The target is bS20, a protein of the bacterial small ribosomal subunit. Its binding site here consists of two helices joined by a short loop, together with the end of the last helix and the tail that follows it.

Target sequence: MPNTSSAKKALKQSQTKASRNRRFSALYKETLKAFQKSLASGATDGLEILAKLYSRIDTLVKKNILHINNGSRKKSRFAKMLKAVSVKS

The binder is an antibody Fv, starting as: VH: QVQLVQSGAEVKKPGSSVKVSCKASGYNFNKNYISWVRQAPGQGLEYLGIINLPLDATNYNEKFKGRVTITADKSTSTAYMELSSLRSEDTAVYYCARGRYILDQLLILFDVWGQGTMVTVSS VL: DVVMTQSPLSLPVTLGQPASISCRSSQSLQDSKGNNYLYWFQQRPGQSPRRLIYKASNRASGVPDRFSGSGSGTDFTLKISRVEAEDVGVYYCMQNYKGPSTFGQGTKLEIK

Here is the predicted structure of the unmutated complex.
């Protein structure tokens, strides 16, 4: 039965970290939805939102919520989505 | 030459549906957008929705969400707009128009318009 | 959605005189690089609309140089330096900075 001040401190830190991680993940998901809507609706702010999306991914990687390789794959995929709607004049 | 040719005029009863086609030629249909806009007699232009063909994604004006469906057949370079549960206030000319990204990701919408399709809804 | 407001809604002009149409947006249409995603369309009687001006101030191909656009942010103007008979019709502003694209109410230009 854990009853040391070390065990109680570790539990509180884990709960605090989990709450923080959920907040950062929610911000990423919100930005992703905005990016998808921008591309689907033909808006011209897609590149600006992509920059925010990269920043959100970088934060998830920095906080160890997302592995760096997974972050790189997501960035590459989203860049390809924006490129796919482009045509040469 | 770039061209959008729409299906012919339709007369419909309230409560029915209409499906208007828009056939594209002279450009790469699969790499571009098709938007749909309507204009009631004596009124302004009203956006209905858009299909993003590269991503197979749609976006609709919230006013018409649930009644409007936009689809495309890539093999025939044809977009479709279907409006259901028709009312007399849906009487309008319906237009399709092309959108595209060019040069440095500049998105240009409504650069080429179809000829319009008159849809009349009456009892 | 971004609301686009045009004035005037009706614009009678004397042939050969200048005309000016205002368009205001409920949100800025200017990006961080200074581009303004505001467009002007002309609809002649019985015809489909055609694009006149893109990105606030650039004339589309085939548009006479008597048409010019200006403005930035939330305030935009379409000018016709000398109105000709073929200019009769309805003029619309439109934005595509934020989805969905939205149009102004239209300005009907008439001779007299």

Residues are numbered sequentially along each chain, not by an antibody scheme. All structures and binding effects below are computed; nothing has been measured. Each mutant is built on, and compared with, the best design so far, called the baseline.

Heavy-chain D104E/L107V alters CDR-H3, where D104 has no lasting target contact and L107 rests on target G42, A43 and T44. Does the pair leave affinity intact? Predicted affinity actually increases, and this mutant becomes the baseline. The valine still meets target G42 and T44, while the glutamate finds no steady partner. A shorter side chain may suit this loop, but the contacts offer no clear explanation.

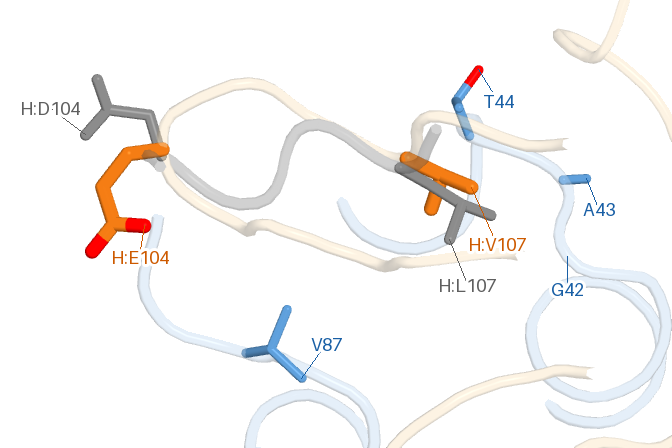
Heavy-chain D104E/L107V near target G42, A43, T44 and V87, with old side chains gray, new ones orange and target residues blue. These views use one predicted model apiece and draw its polar contacts as dashes; the text goes by what most predictions agree on, which may be fewer bonds.

Heavy-chain I102 and L103 graze the target's tail, and light-chain G99 brushes target S41 and A43. Is complex formation favoured or disfavoured by heavy-chain I102L/L103F with light-chain G99R? Strongly disfavoured, in the prediction, so the baseline stays. No reliable bound structure emerges. Arginine may not fit where glycine sat, though any of the changes could contribute.

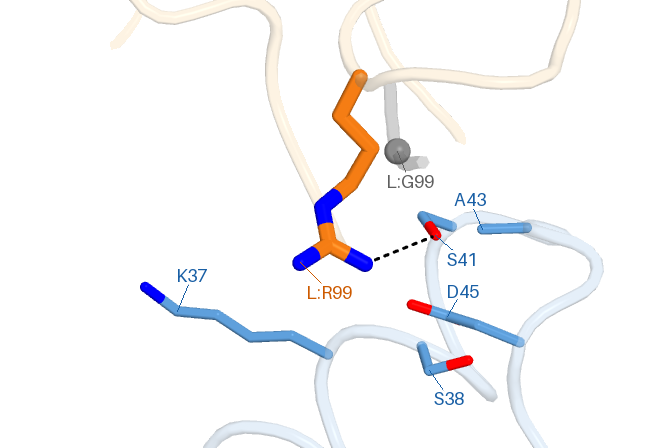
Light-chain G99R near target S41, A43 and D45.

Heavy-chain Y101 lies against target L82, V85 and S86 and pairs backbones with V87, while light-chain Y37 touches target T44. Any binding penalty from heavy-chain Y101I with light-chain Y37D? Yes, a large predicted one, and both are dropped. The aspartate still touches target T44, but the isoleucine loses target L82 and the V87 hydrogen bond. Light-chain K98 also loses its salt bridge to target D45, so both halves of the interface probably suffer.

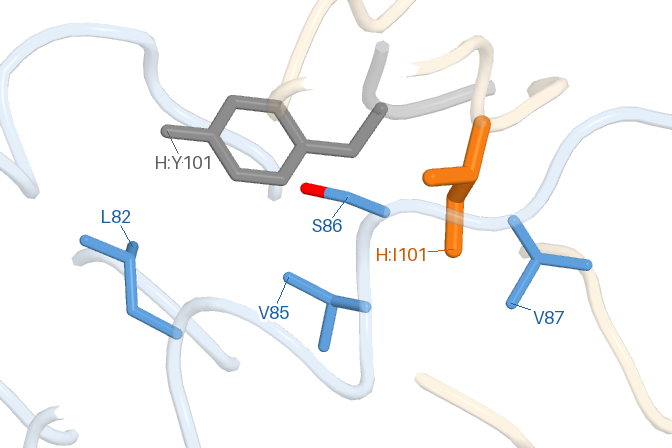
Heavy-chain Y101I beside target L82, V85, S86 and V87.

Heavy-chain T58P/V107G comes with light-chain S32R. The valine rests on target G42 and T44, while the threonine and serine only skim target A40 and E48, respectively. Is this a stronger binder than the baseline, or a weaker one? A weaker one, as modelled, and it is set aside. Glycine hardly reaches the loop, and heavy-chain A57, next to the new proline, leaves target A40. Either loss of packing could be responsible.

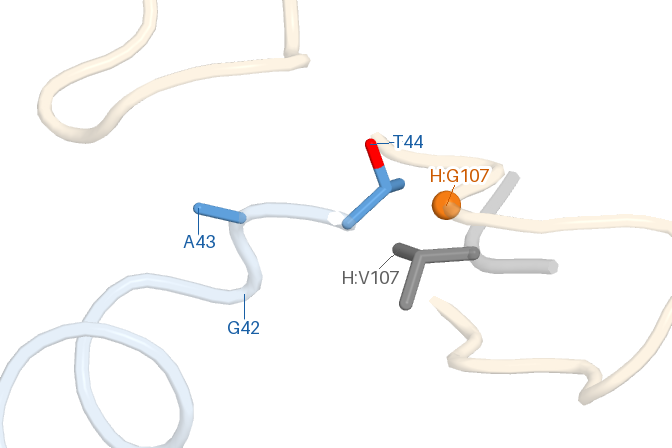
Heavy-chain V107G beside target G42, A43 and T44.

Heavy-chain T58 skims target A40, and heavy-chain Q105 has no steady partner. Does affinity survive heavy-chain T58S/Q105R? Yes, predicted affinity is about the same, and the baseline stands. Serine behaves much like threonine. Arginine reaches target L47 while heavy-chain Y101 slips off target S86, perhaps an even trade.

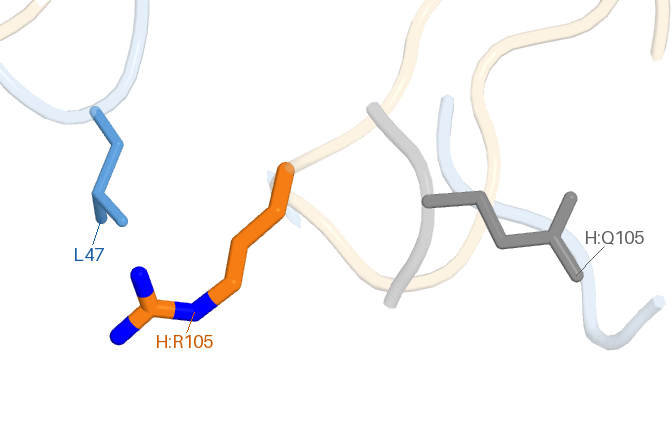
Heavy-chain Q105R near target L47, with the old binder laid onto the new pose.

Heavy-chain K31 leans on target V87, and the backbone of light-chain N96 hydrogen-bonds to target T44. Does heavy-chain K31R with light-chain N96E favour or disfavour the complex? It is computed to disfavour it heavily, and neither change is kept. There is no trustworthy structure to inspect. One possibility is that an added negative charge is unwelcome near a stretch carrying target D45 and E48.

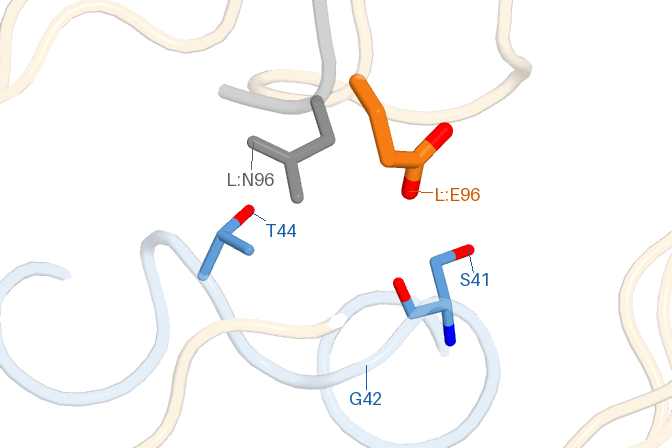
Light-chain N96E near target S41, G42 and T44.

Heavy-chain N52 hydrogen-bonds to the backbone of target L39 and touches A40; light-chain Y37 sits on target T44. Is there a penalty for heavy-chain N52L with light-chain Y37Q? None; the prediction is a bonus, and both join the baseline. Leucine packs against target L39, and glutamine keeps the T44 contact. Heavy-chain L55 shifts from target L39 to M81, and light-chain S32 gains a hydrogen bond to target E48, although CDR-L3 loses bonds to target T44. A nonpolar residue plausibly suits the greasy patch around target L39, but the two changes are not tested separately.

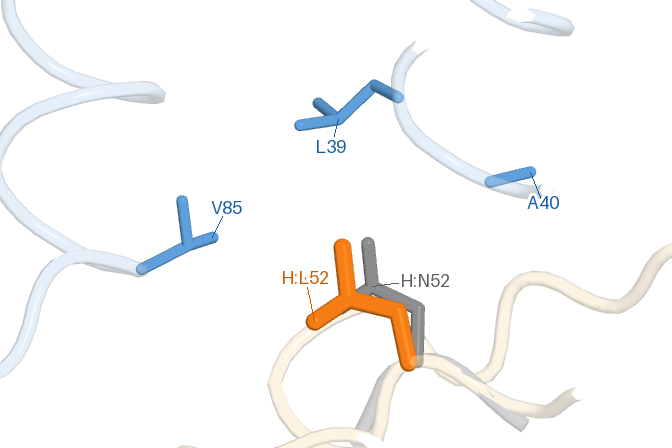
Heavy-chain N52L among target L39, A40 and V85.

Light-chain Q37Y/Y97R restores the tyrosine by target T44 and replaces another that packs against, and hydrogen-bonds to, target D45 and E48. Is the mutant stronger or weaker? Neither; it is expected to bind equivalently, so the baseline holds. Arginine stays against target D45, bonds to the T44 backbone and forms a salt bridge with E48, which may compensate for the missing ring.

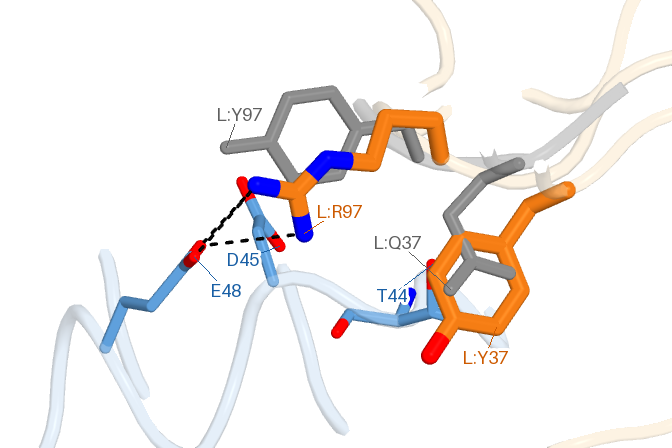
Light-chain Q37Y/Y97R beside target T44, D45 and E48.

Heavy-chain L106N/F110W and light-chain K33Y all replace residues with no steady hold on the target. Do they leave affinity where it was? No, predicted affinity rises, and all three are carried forward. Asparagine hydrogen-bonds to the backbone of target T44 and touches L47, tyrosine covers target L47 and E48, and tryptophan makes no lasting contact. Heavy-chain R100 also gains a bond to the backbone of target K88. The wider footprint is a likely reason, though no single change can claim it.

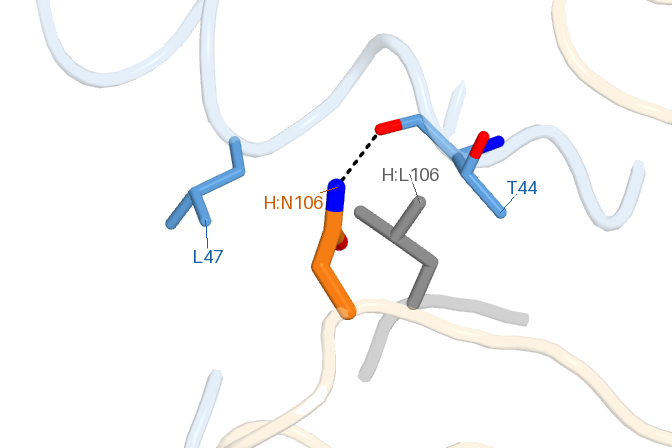
Heavy-chain L106N beside target T44 and L47.

Heavy-chain L103 now rests on target L82, and light-chain S101 grazes target S41 and G42. Is binding favoured or disfavoured by heavy-chain L103V with light-chain S101Q? Neither, by the prediction, and the baseline is unchanged. Valine meets target L47 and S86 instead, bonding to S86 through its backbone, while glutamine finds no partner. The contacts seem rearranged without being improved.

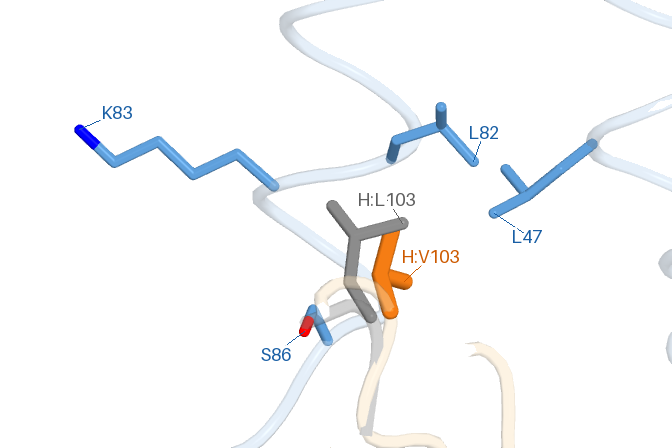
Heavy-chain L103V among target L47, L82, K83 and S86.

Heavy-chain K31 bonds to the backbone of target A84 and touches V87, heavy-chain V107 now only brushes target T44, and light-chain D31 sits near the like-charged target E48. Any cost to heavy-chain K31G/V107T with light-chain D31S? None is predicted, and no bonus either, so the baseline remains. All three new residues touch the target only lightly. Relief of charge repulsion may offset the lost lysine contacts.

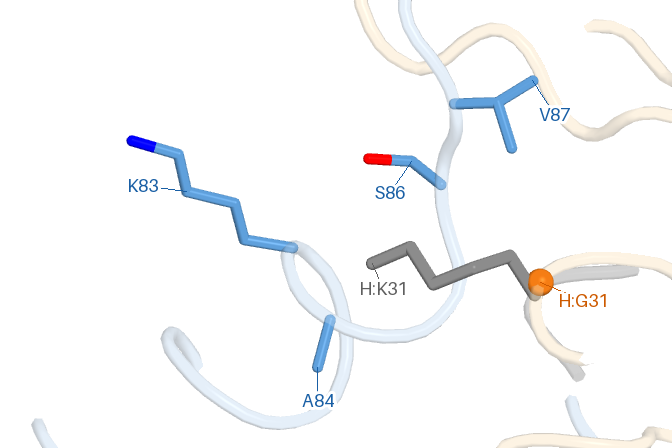
Heavy-chain K31G near target A84 and V87.

Heavy-chain L52 nestles against target L39 and V85, and heavy-chain I102 touches target S89. Which better describes heavy-chain L52W/I102N: stronger than the baseline, or weaker? Weaker, as computed, and it is not kept. Tryptophan adds target M81 and asparagine bonds to the backbone of target V87, but heavy-chain L55 loses target V85. The large ring may crowd its neighbours, so extra contacts need not help.

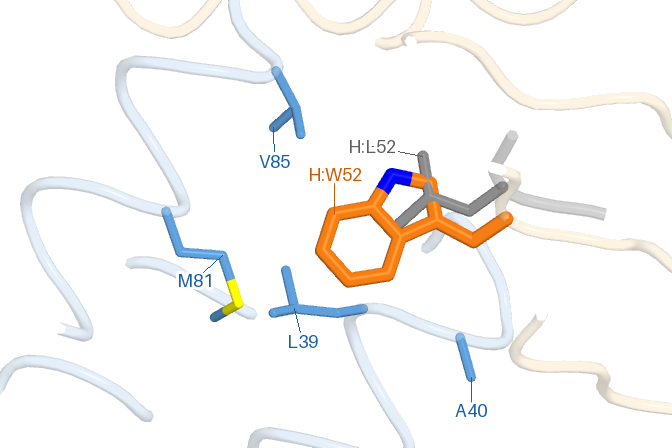
Heavy-chain L52W among target L39, A40, M81 and V85.

Heavy-chain K31M/Y33M replaces the lysine by target A84 and V87, along with a tyrosine that bonds to the backbone of target L39 and lies over L39 and G42. Does affinity stay intact? No, predicted affinity drops, and the baseline stays. Both methionines make only glancing contact. Since an earlier mutant tolerates losing the lysine, the tyrosine's ring and hydroxyl are the likelier loss.

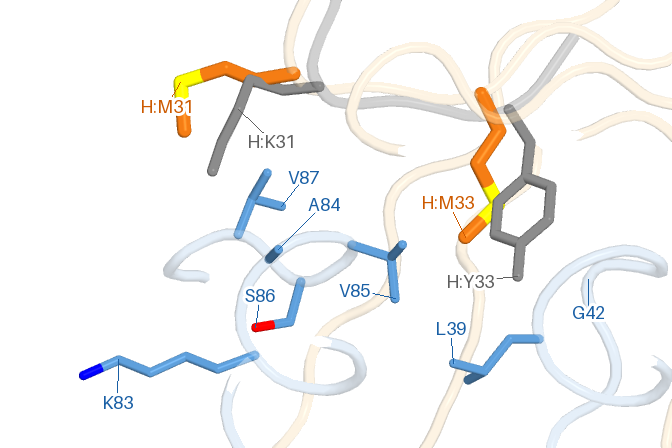
Heavy-chain K31M/Y33M near target L39, G42, A84, V85 and V87.

That same tyrosine holds target L39 and G42, while heavy-chain R100 touches target V87 and bonds to the K88 backbone, and light-chain S101 grazes the target's loop. Is the complex favoured or disfavoured by heavy-chain Y33A/R100H with light-chain S101I? Sharply disfavoured, in the model, and the mutant is discarded. Alanine and isoleucine have no steady contacts, and histidine keeps only target V87. Losing backbone bonds on both sides of the site probably compounds the damage.

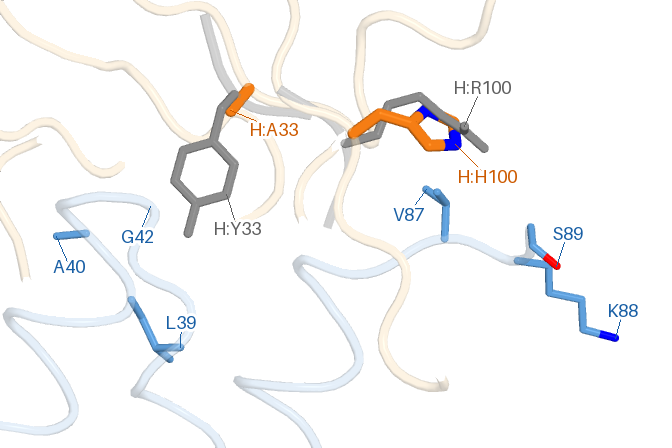
Heavy-chain Y33A/R100H near target L39, G42, V87 and K88.

Heavy-chain L103 touches target L82, and light-chain Y97 grips target D45 and E48. Any penalty from heavy-chain L103W with light-chain Y97K? Yes, a penalty is predicted, so neither is adopted. Tryptophan turns to target L47, and lysine retains only the backbone bond to target D45. Unlike arginine earlier, it forms no salt bridge with target E48, suggesting that positive charge alone is not enough, though the tryptophan may share the blame.

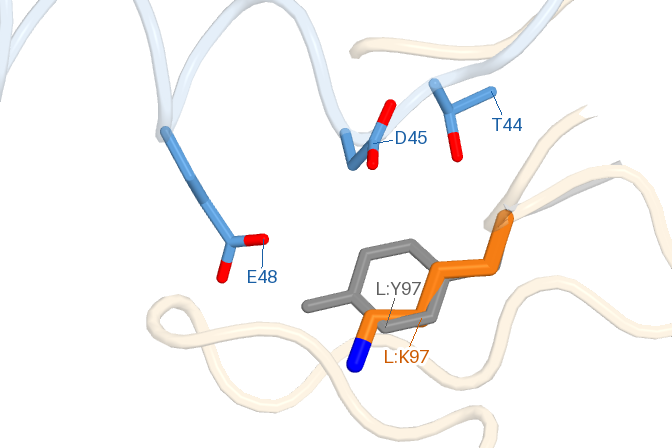
Light-chain Y97K beside target T44, D45 and E48.

Heavy-chain L52 and L55 together cover target L39, M81 and V85. Does heavy-chain L52I/L55W make a stronger binder or a weaker one? A weaker one is expected, and the leucines stay. The new pair still covers the patch, but heavy-chain Y33 loses its packing and hydrogen bond at target L39. The altered shapes may push that tyrosine out of place.

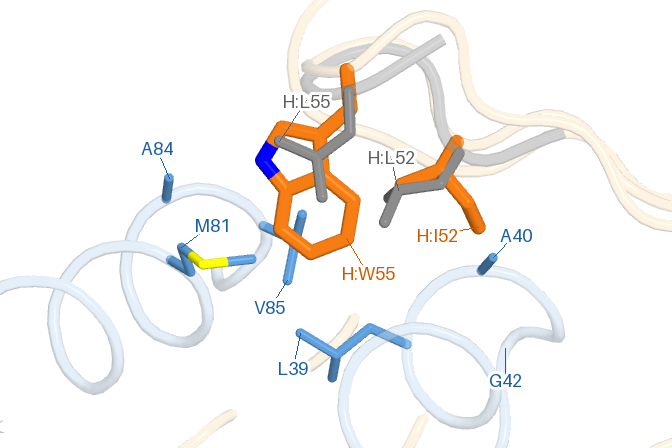
Heavy-chain L52I/L55W among target L39, A40, M81 and V85.

Heavy-chain L103 meets target L82, and heavy-chain I108 spans target G42, A43 and T44. Does heavy-chain L103Y/I108V preserve affinity? Yes, predicted affinity is intact but no higher, so the baseline is retained. Tyrosine adds target L47 and K83 and bonds through its backbone to target S86, while valine gives up target A43. Gains and losses may cancel.

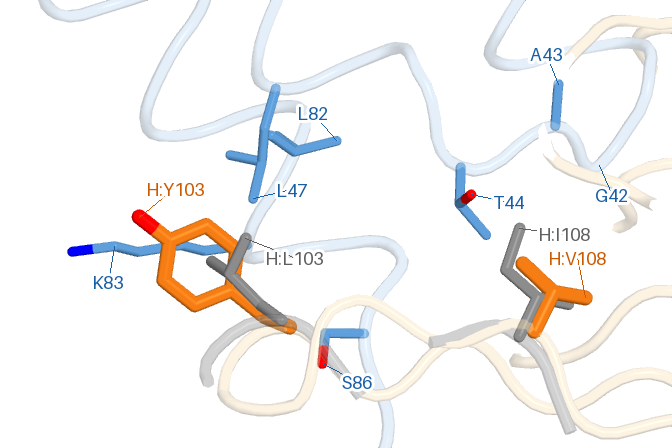
Heavy-chain L103Y/I108V near target G42, A43, T44, L47, L82, K83 and S86.

The best design overall carries heavy-chain N52L/D104E/L106N/L107V/F110W and light-chain K33Y/Y37Q. It is predicted to bind far better than the start, with a confidently modelled interface.

Its sequence: VH: QVQLVQSGAEVKKPGSSVKVSCKASGYNFNKNYISWVRQAPGQGLEYLGIILLPLDATNYNEKFKGRVTITADKSTSTAYMELSSLRSEDTAVYYCARGRYILEQNVILWDVWGQGTMVTVSS VL: DVVMTQSPLSLPVTLGQPASISCRSSQSLQDSYGNNQLYWFQQRPGQSPRRLIYKASNRASGVPDRFSGSGSGTDFTLKISRVEAEDVGVYYCMQNYKGPSTFGQGTKLEIK

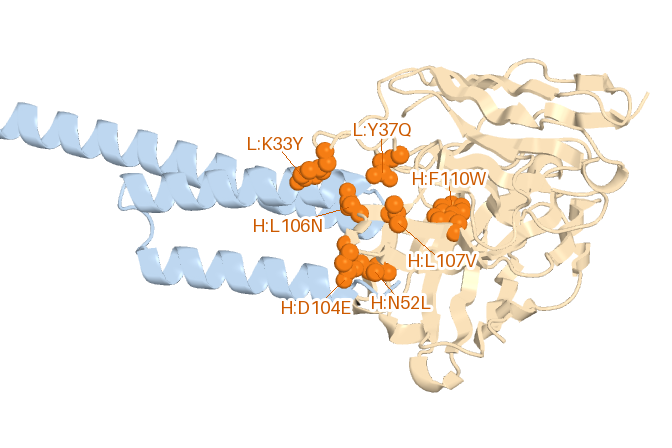
The whole final complex, with the target pale blue, the binder pale orange and side chains that differ from the start as orange spheres.

What, then, does this target want? Over target L39, M81 and V85, the predictions favour medium-sized nonpolar side chains, such as leucine at heavy-chain 52 and 55. They favour tyrosine at heavy-chain 33, bonding to the backbone of target L39, and at heavy-chain 101, which holds the target's tail alongside heavy-chain R100.

Around target T44, the favoured design uses neutral hydrogen-bonding residues: heavy-chain N106 and light-chain Q37 and N96, with heavy-chain I108 packing on the loop. Light-chain Y33 covers target L47 and E48, and light-chain S32, Y97 and K98 engage the acidic target D45 and E48. Arginine appears workable at light-chain 97, and heavy-chain 31, 103 and 105 allow some variation.

Because the changes come in groups, the warnings are inferences. The predictions lean against removing either of those heavy-chain tyrosines, placing tryptophan at heavy-chain 52 or 55, trimming heavy-chain 107 to glycine, enlarging light-chain G99, and putting acidic residues at light-chain 37 or 96.